# A nanobody against Glossina Sen15

The target is a Glossina protein containing a tRNA-splicing endonuclease subunit Sen15 domain. The binder is a 124-residue nanobody, numbered sequentially along its chain.

Target sequence: MNFITMLKDFQSMGCTDQSKCAVACRVYMDLVEDKRYTDIKKIFDENLNIIYLKSQFSTTGLVTILPTLDCQEVDFQLIEQLQSKNENKSLTLAICDTSSNILYYKLTNGFVEKT

Starting nanobody: QVQLVESVGGLVQPGDSLRLSCAASGPHVHRLDMAWFRQVPGKEREFVSHISVGGRLIYADSVEGRFTISRDSAKRTVYLQMNTLAPEDTAAYYCAAVFETKKILVKPEHYDSWGQGTLVTVSS

Co-folded model of the target and the binder:
């Protein structure tokens, strides 16, 4: 799969931010090479101005993947908005560094805060 | 002046489990975001897991499904339950803390306080 050909597909989704298109494309191509991910869907959320991915992950079920650059700050408000839209509550953060290496982090809610 | 003290690690066999703890002391420790990192000699510290004040959990892909981070109700002690240990999990494990932010904290430079580290060895 050719990066330039796939990048054009991401650019056609309505997102005008070229760095978001590029990082999403880079993460998408990494996921395609990983047999644990199947049926990868590309989603542009116009209100949040983000591109994210949804995929079947192994036997775990549907996961949402948020591509991001490691130089960009990601705050919890954005994560909360994405998780609220995701019925399965599973979110994976894909962070692409300046060398195009991608690290994956799973975000969950497992602690109920009291007083 | 937050201080962090990790439990003693150990030498285990592949497939074993081990639980680490990290006790925080000092002012306002209930407001700490806390994390575990690990380091193999000659390499940079690698993110393992994070627990925020609000209860959000973050796991590196390499440990997801095998490791579990948790915190006591007083928010003074964080735990790392490590299951299905493999030789590639051999490392010095470090506890880290920073006062809560609204940011994702997966890099070592995000943290102000560190423990001295504890060695976990999984025999090959």
């Amino acid at each position: 799969m050719n990066f330039i050909t796939m990048l054009k597909d991401f650019q056609s989704m309505g997102c005008t931010d070229q760095s978001k298109c590029a990082v999403a494309c880079r993460v998408y191509m990494d996921l395609v090479e990983d047999k644990r991910y199947t049926d990868i869907k590309k989603i542009f959320d116009e209100n949040l101005n983000i591109i994210y991915l949804k995929s079947q992950f192994s036997t775990t079920g549907l996961v949402t993947i948020l591509p991001t650059l490691d130089c960009q700050e990601v705050d919890f408000q954005l994560i909360e908005q994405l998780q609220s839209k995701n019925e399965n509550k599973s979110l994976t953060l894909a962070i692409c560094d300046t060398s195009s290496n991608i690290l994956y982090y799973k975000l969950t809610n497992g602690f109920v805060e009291k007083t | 002046q937050v201080q962090l003290v990790e439990s003693v690690g150990g030498l285990v066999q592949p497939g074993d489990s081990l639980r680490l703890s990290c006790a925080a002391s000092g002012p306002h420790v209930h407001r700490l975001d806390m994390a575990w990192f690990r380091q193999v000699p000659g390499k940079e510290r690698e993110f393992v897991s994070h627990i925020s004040v609000g209860g959000r959990l973050i796991y590196a892909d390499s440990v997801e499904g095998r490791f579990t981070i948790s915190r006591d109700s007083a928010k003074r002690t964080v735990y790392l339950q490590m299951n299905t240990l493999a030789p590639e999990d051999t490392a010095a494990y470090y506890c880290a803390a920073v006062f809560e932010t609204k940011k994702i904290l997966v890099k070592p430079e995000h943290y102000d306080s560190w423990g001295q580290g504890t060695l976990v060895t999984v025999s090959s």

The site spans a target strand from Y104 to N109, a loop around V74, and a helix bearing F76 and E80. All structures and binding outcomes here are computed predictions, and none is measured. Each variant is built on the current lead, initially the starting design, and its edits are kept only if it becomes the new lead.

## CDR2 along the target strand

The first variant is I58->G/Y59->S. Binder I58 packs against target Y105 and L107, and Y59 pairs its backbone with target K106. Upon these edits, the complex is predicted to form less readily. S59 keeps the pairing and G58 makes a backbone hydrogen bond to target Y105, but this probably cannot replace the lost hydrophobic side chain.

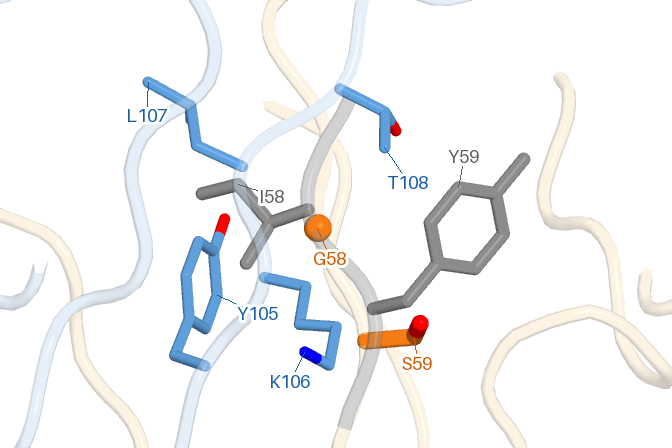
I58->G/Y59->S beside target Y105 to T108, with old side chains gray, new ones orange and target residues blue. Each close-up shows one of several predicted models, with close polar atoms joined by dashes; the text counts only contacts that most of the models share.

In V53->F/R56->K/Y59->L/K103->A, binder V53 has no steady contact, R56 rests on target F76, Y59 pairs with target K106, and K103 forms a salt bridge with target E73. Against the current lead, the prediction comes out far worse. No reliable pose emerges, so the cause cannot be traced to any one edit.

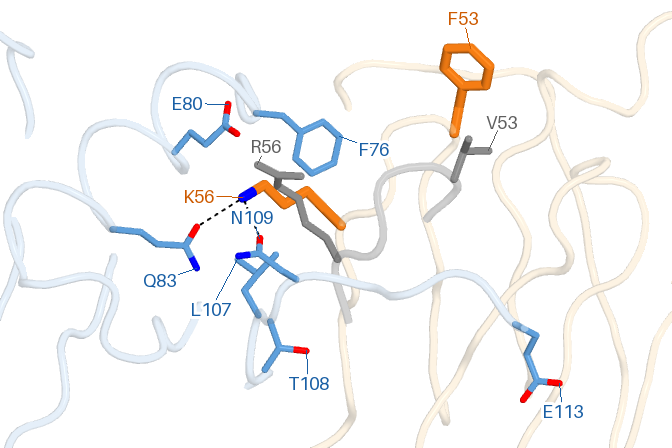
R56->K and V53->F near target F76, E80 and L107.

G55->A/R56->N/L57->F/I58->Q rewrites a stretch of CDR2. Binder G55 and L57 make backbone hydrogen bonds to target G110 and T108, R56 touches target F76, and I58 covers target Y105 and L107. With these edits, the binder is expected to bind much less avidly. Its placement is uncertain, though a polar glutamine plausibly suits the hydrophobic surface under position 58 poorly.

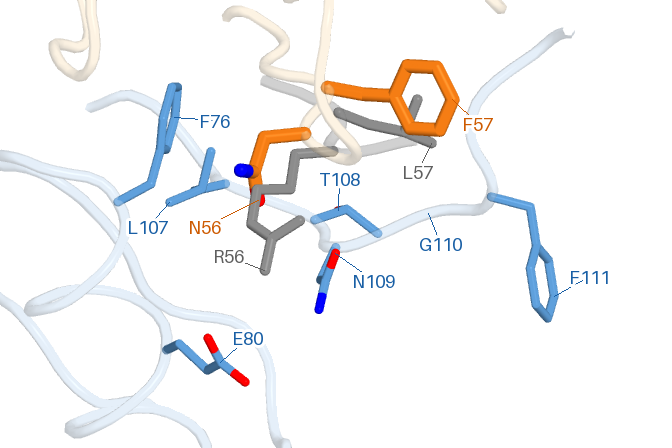
R56->N and L57->F near target F76, E80 and L107 to F111.

## The surface around target F76 and V74

Next comes R56->H/F99->L/K102->P/E109->S. Binder R56 packs on target F76 and K102 bonds to its backbone, while F99 and E109 have no steady partner. In predicted binding, this variant is improved, and it becomes the current lead. H56 stays on target F76 and adds a hydrogen bond to target E80. Binder I58 replaces S52 against F76, and P102 keeps the backbone bond. The E80 bond is a plausible contributor, but no edit is isolated.

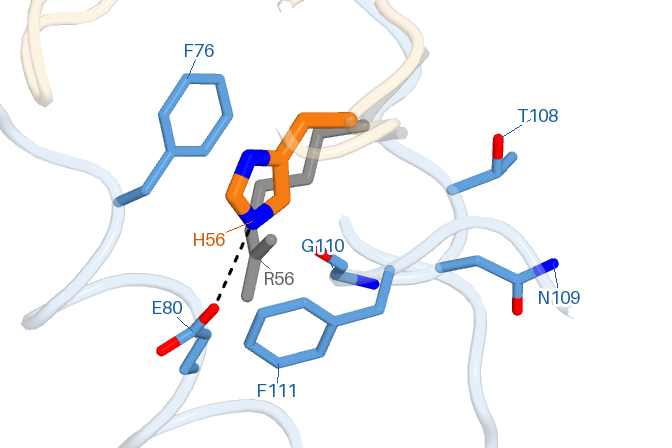
R56->H beside target F76 and E80.

I104->V shortens a binder residue that pairs its backbone with target V74 and packs on target V74, D75 and F76. Next to the current lead, this variant is predicted to bind better, and it takes over as lead. V104 retains the pairing and the packing on V74 and F76, but leaves D75. A smaller β-branched side chain may fit more comfortably, although no new contact explains the gain.

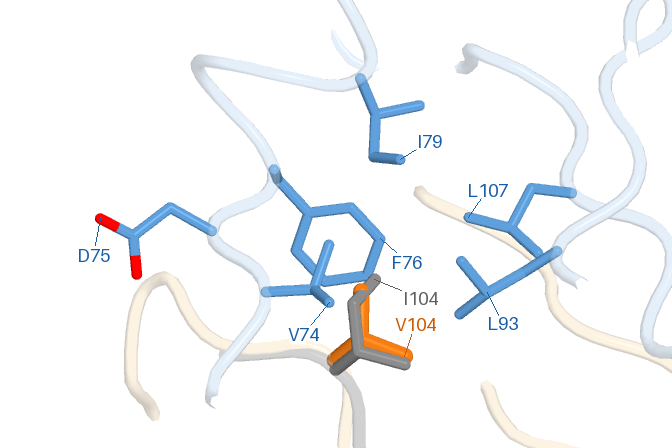
I104->V among target V74, D75, F76, I79 and L93.

L57->I/V104->P alters two binder residues with backbone bonds, to target T108 and V74 respectively. Assuming the binder acquires both edits, the modelled complex will be less stable. I57 keeps its bond, whereas P104 packs on the target but loses the bond to V74. Binder K103 also loses its salt bridge to target E73, and K107 its bond to target D70. Proline has no amide hydrogen to donate, which likely disturbs the pairing.

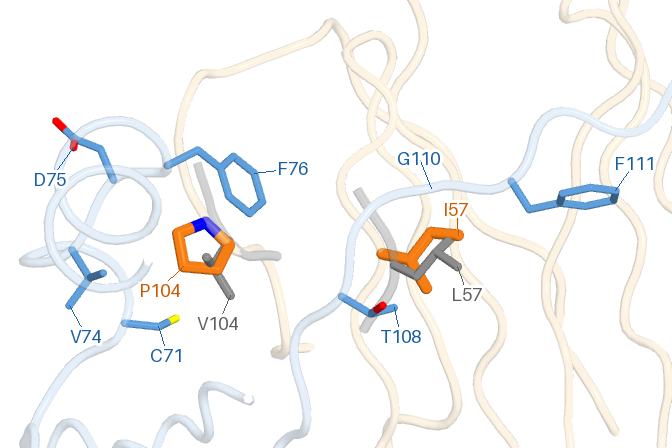
V104->P and L57->I near target V74, F76, T108 and G110.

## The CDR2 turn and the patch at target Y105

In G54->L/V106->M, binder G54 only grazes target F111, and V106 packs on target Y105. Upon these edits, the complex is predicted to form less readily. L54 finds no steady partner. M106 extends to target L93 and I95, while binder I58 loses Y105. Methionine may displace its neighbour, or the turn may need glycine's flexibility.

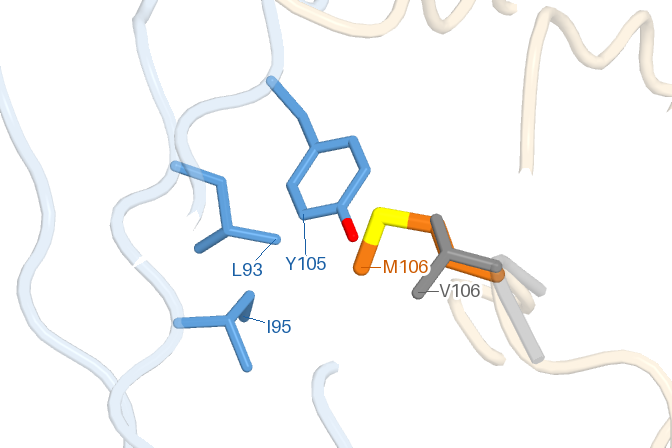
V106->M beside target L93, I95 and Y105.

Y59->H/V106->L changes the binder residues that pair with target K106 and pack on target Y105. The computed comparison reads about equivalent, so the current lead stays. H59 preserves the backbone bond, which needs no particular side chain. L106 remains hydrophobic and adds target I95, with no evident net benefit.

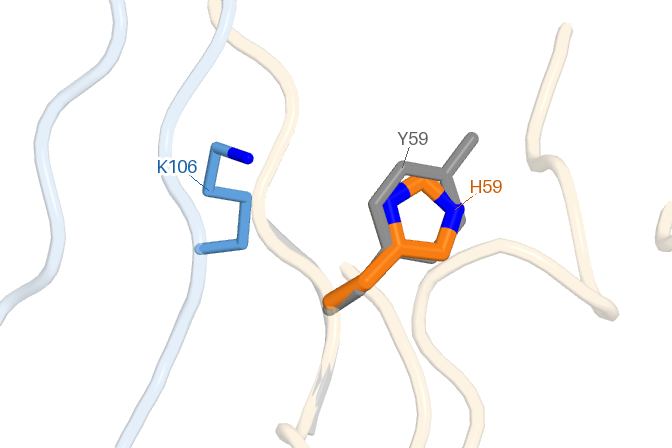
Y59->H beside target K106.

G55->D/P102->E introduces two acids. Binder G55 is only lightly in contact with target G110 in this lead, and P102 bonds to the backbone of target F76. With these edits, the binder may well bind just as before, according to the prediction, and the lead is unchanged. D55 and E102 make backbone bonds to G110 and F76. Neither carboxylate finds a partner, which may explain the indifference.

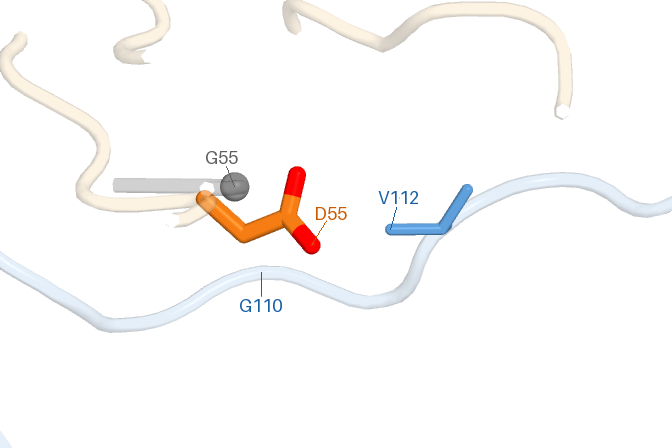
G55->D near target G110 and V112.

In S52->Y/G54->F/G55->K/V106->T, binder S52 has no steady contact, the glycines brush target F111 and G110, and V106 sits on target Y105. Predicted binding is severely impaired. The nanobody adopts a different pose, with Y52 on target F3 and A22, F54 on target A22, V23, R26 and L69, and K55 on target T98. T106 has no steady contact. So much bulk around the turn probably does not fit the original site.

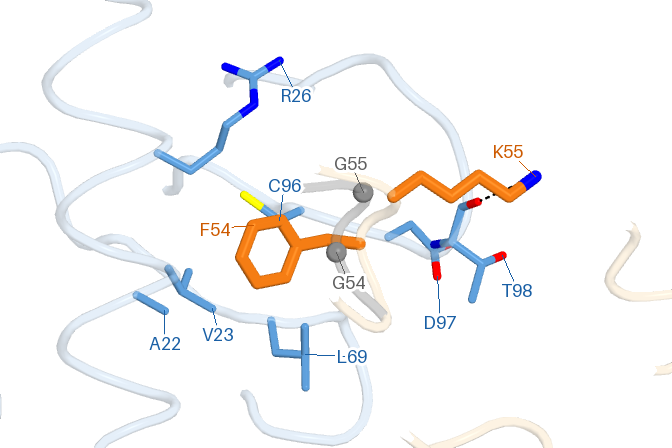
G54->F and G55->K near target A22, V23, R26, L69 and T98, with the old binder laid onto the new pose.

G54->Y/G55->I/I58->V/Y59->G replaces the same lightly engaged glycines, along with binder I58, which packs on target F76, Y105 and L107, and Y59, the partner of target K106. Next to the current lead, this variant is predicted to bind far worse. It has no dependable pose. A crowded turn and a more flexible strand could both contribute.

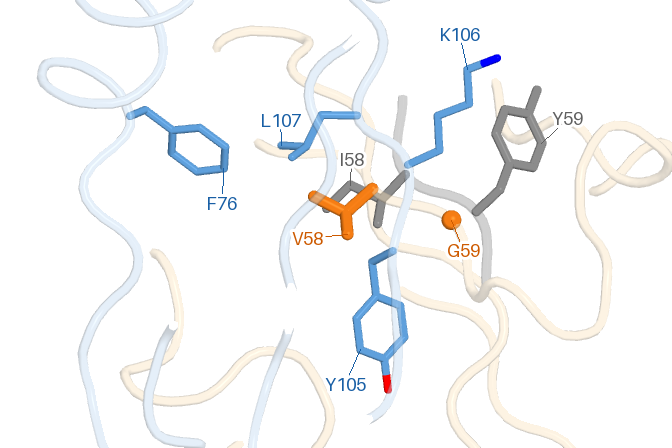
I58->V and Y59->G near target F76 and Y105 to L107.

## Between the target helix and strand

H56->V replaces the binder histidine that packs on target F76 and hydrogen bonds to target E80. Assuming this edit, the complex is expected to be less stable. V56 packs on target F76 and F111 but cannot bond to E80, and binder I58 loses F76. This single edit suggests that hydrophobic contact alone is not enough here.

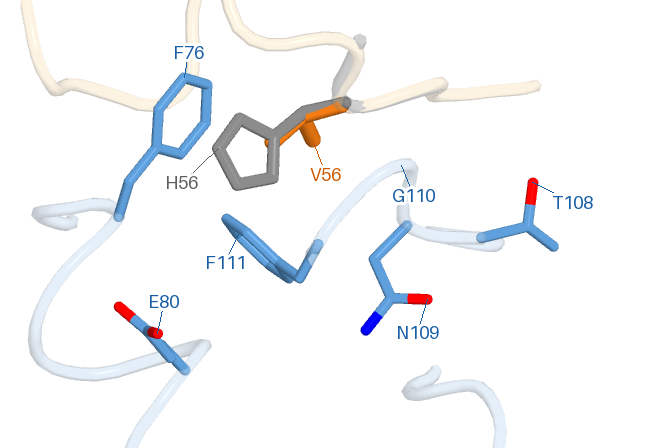
H56->V beside target F76, E80 and F111.

H56->Y/L57->A/Y59->E/V106->T changes that histidine, the binder residues paired with target T108 and K106, and the valine on target Y105. Upon these edits, the complex is predicted to form far less readily. The pose is too uncertain to show why, though losing hydrophobic surface at both 57 and 106 may matter.

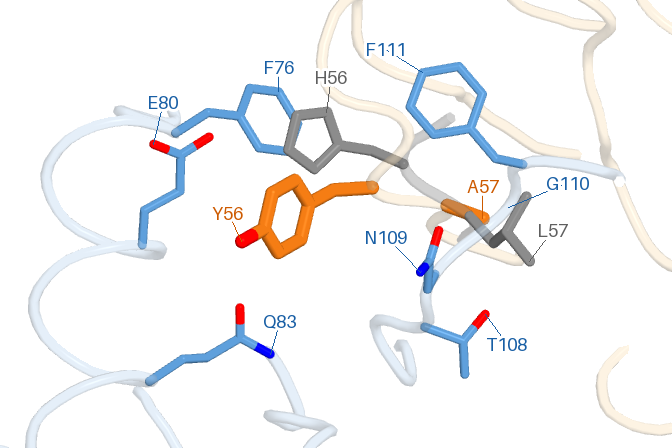
H56->Y and L57->A near target F76, E80 and T108 to F111.

P102->K/H110->Q restores the original lysine where binder P102 bonds to the backbone of target F76, and replaces H110, which has no steady contact. The prediction comes out better, making this variant the current lead. K102 keeps the backbone bond and Q110 stays off the target. Binder S52 regains target F76, while D61 loses its salt bridge to target R36. These contacts do not clearly explain the gain.

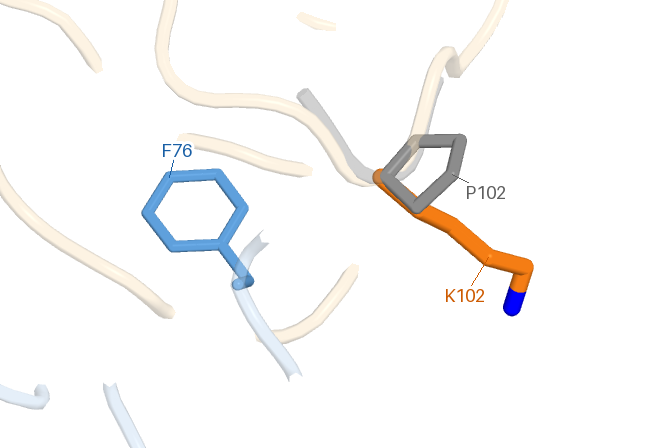
P102->K beside target F76.

I58->Y/V106->M enlarges two binder residues that share target Y105, with I58 also touching target F76 and L107. With these edits, the binder is expected to bind much less avidly. Y58 retains F76 and L107 but loses Y105, and M106 adds target I95. The aromatic ring is probably too large for the space that isoleucine fills, although methionine may share the cost.

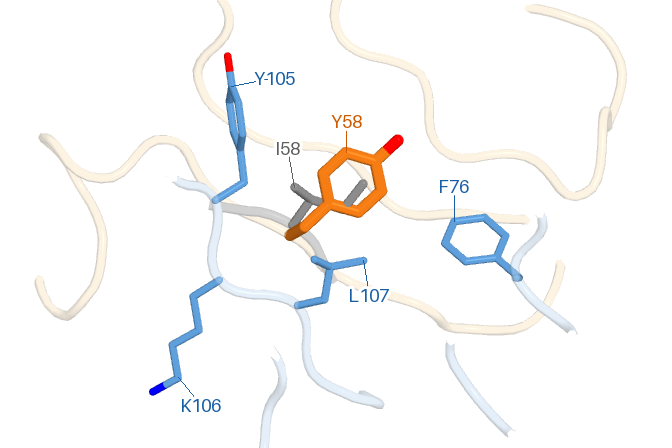
I58->Y among target F76, Y105 and L107.

In S52->R/H56->A/I58->P/K102->N, all four binder residues start in contact with target F76, and H56 also bonds to target E80. Predicted binding is greatly impaired. R52 forms a salt bridge with E80 and N102 keeps its backbone bond, but A56 loses contact and the pose shifts. P58 now pairs with target T108, and the backbone bonds of binder G55, L57 and Y59 disappear. Proline likely pushes the strand out of register.

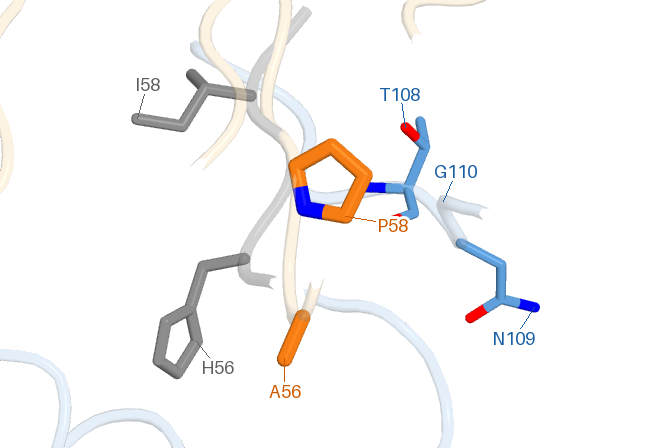
I58->P and H56->A near target T108, N109 and G110, with the old binder laid onto the new pose.

## CDR3 side chains

L57->S/K102->G/V104->L/V106->I touches both loops. Binder L57 packs on target N109 and G110, K102 bonds to target F76, V104 packs on target V74, F76 and L93, and V106 on target Y105. Next to the current lead, this variant is predicted to bind far worse. The backbone bonds survive and I106 adds target I95, but S57 loses its packing and L104 trades target F76 for L107. Backbone pairing apparently needs well-fitted side chains around it.

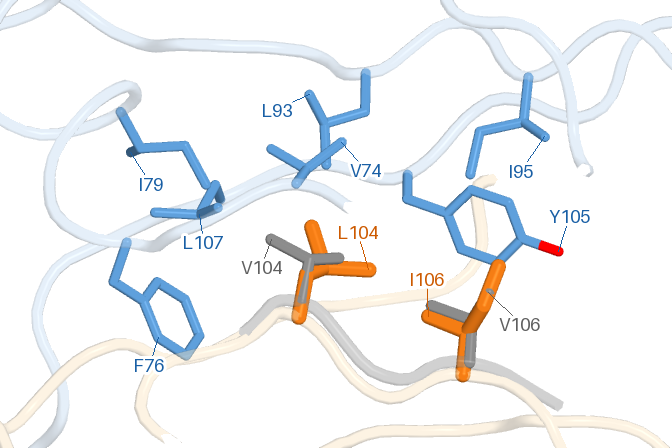
V104->L and V106->I near target V74, F76, L93, I95, Y105 and L107.

In K102->P/L105->S, binder K102 bonds to the backbone of target F76, and L105 has no steady contact. Assuming both edits, the modelled complex will be less stable. P102 keeps the bond and S105 stays off the target, but binder S52 again loses F76. A change in loop shape is possible, though neither edit is isolated.

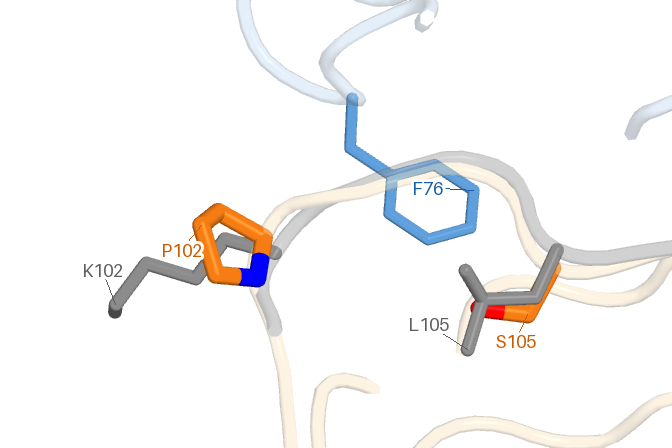
K102->P and L105->S, with target F76.

## What the target wants

The best design is the lead reached with P102->K/H110->Q. It carries R56->H/F99->L/I104->V/E109->S/H110->Q and is predicted to bind far better than the start, with a confidently modelled interface.

Final nanobody: QVQLVESVGGLVQPGDSLRLSCAASGPHVHRLDMAWFRQVPGKEREFVSHISVGGHLIYADSVEGRFTISRDSAKRTVYLQMNTLAPEDTAAYYCAAVLETKKVLVKPSQYDSWGQGTLVTVSS

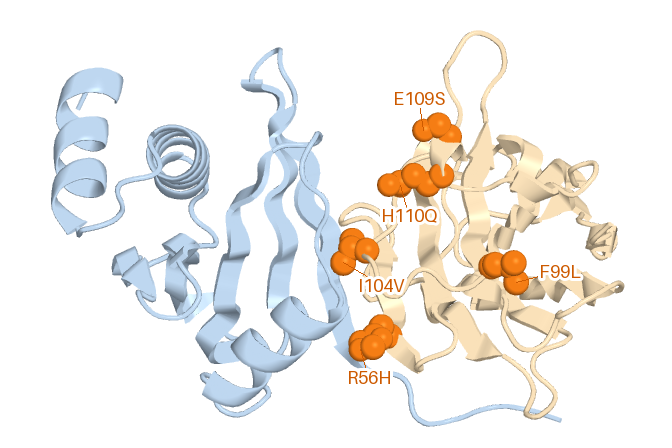
The whole final complex, with the target pale blue, the binder pale orange and side chains that differ from the start as orange spheres.

The predictions favor backbone pairing on both loops. Binder G55, L57, Y59 and D61 run along target G110, T108, K106 and Y104, while binder K102 and V104 bond to target F76 and V74.

Between these, they favor compact hydrophobic side chains: binder I58 against target F76, Y105 and L107, V104 against target V74, F76 and L93, and V106 on target Y105. At the edges, they favor binder H56, which both packs on target F76 and bonds to E80. The best design also keeps L57 on target N109 and G110, and K103 beside the acidic target E73 and D75.

The single edits at 56 and 104 give the clearest evidence. Combined edits suggest tolerance for histidine at 59, leucine at 106 and acids at 55 and 102. They argue against proline at 58 or 104, glycine or a bulky ring at 58, methionine or threonine at 106, and large side chains in the turn at 54.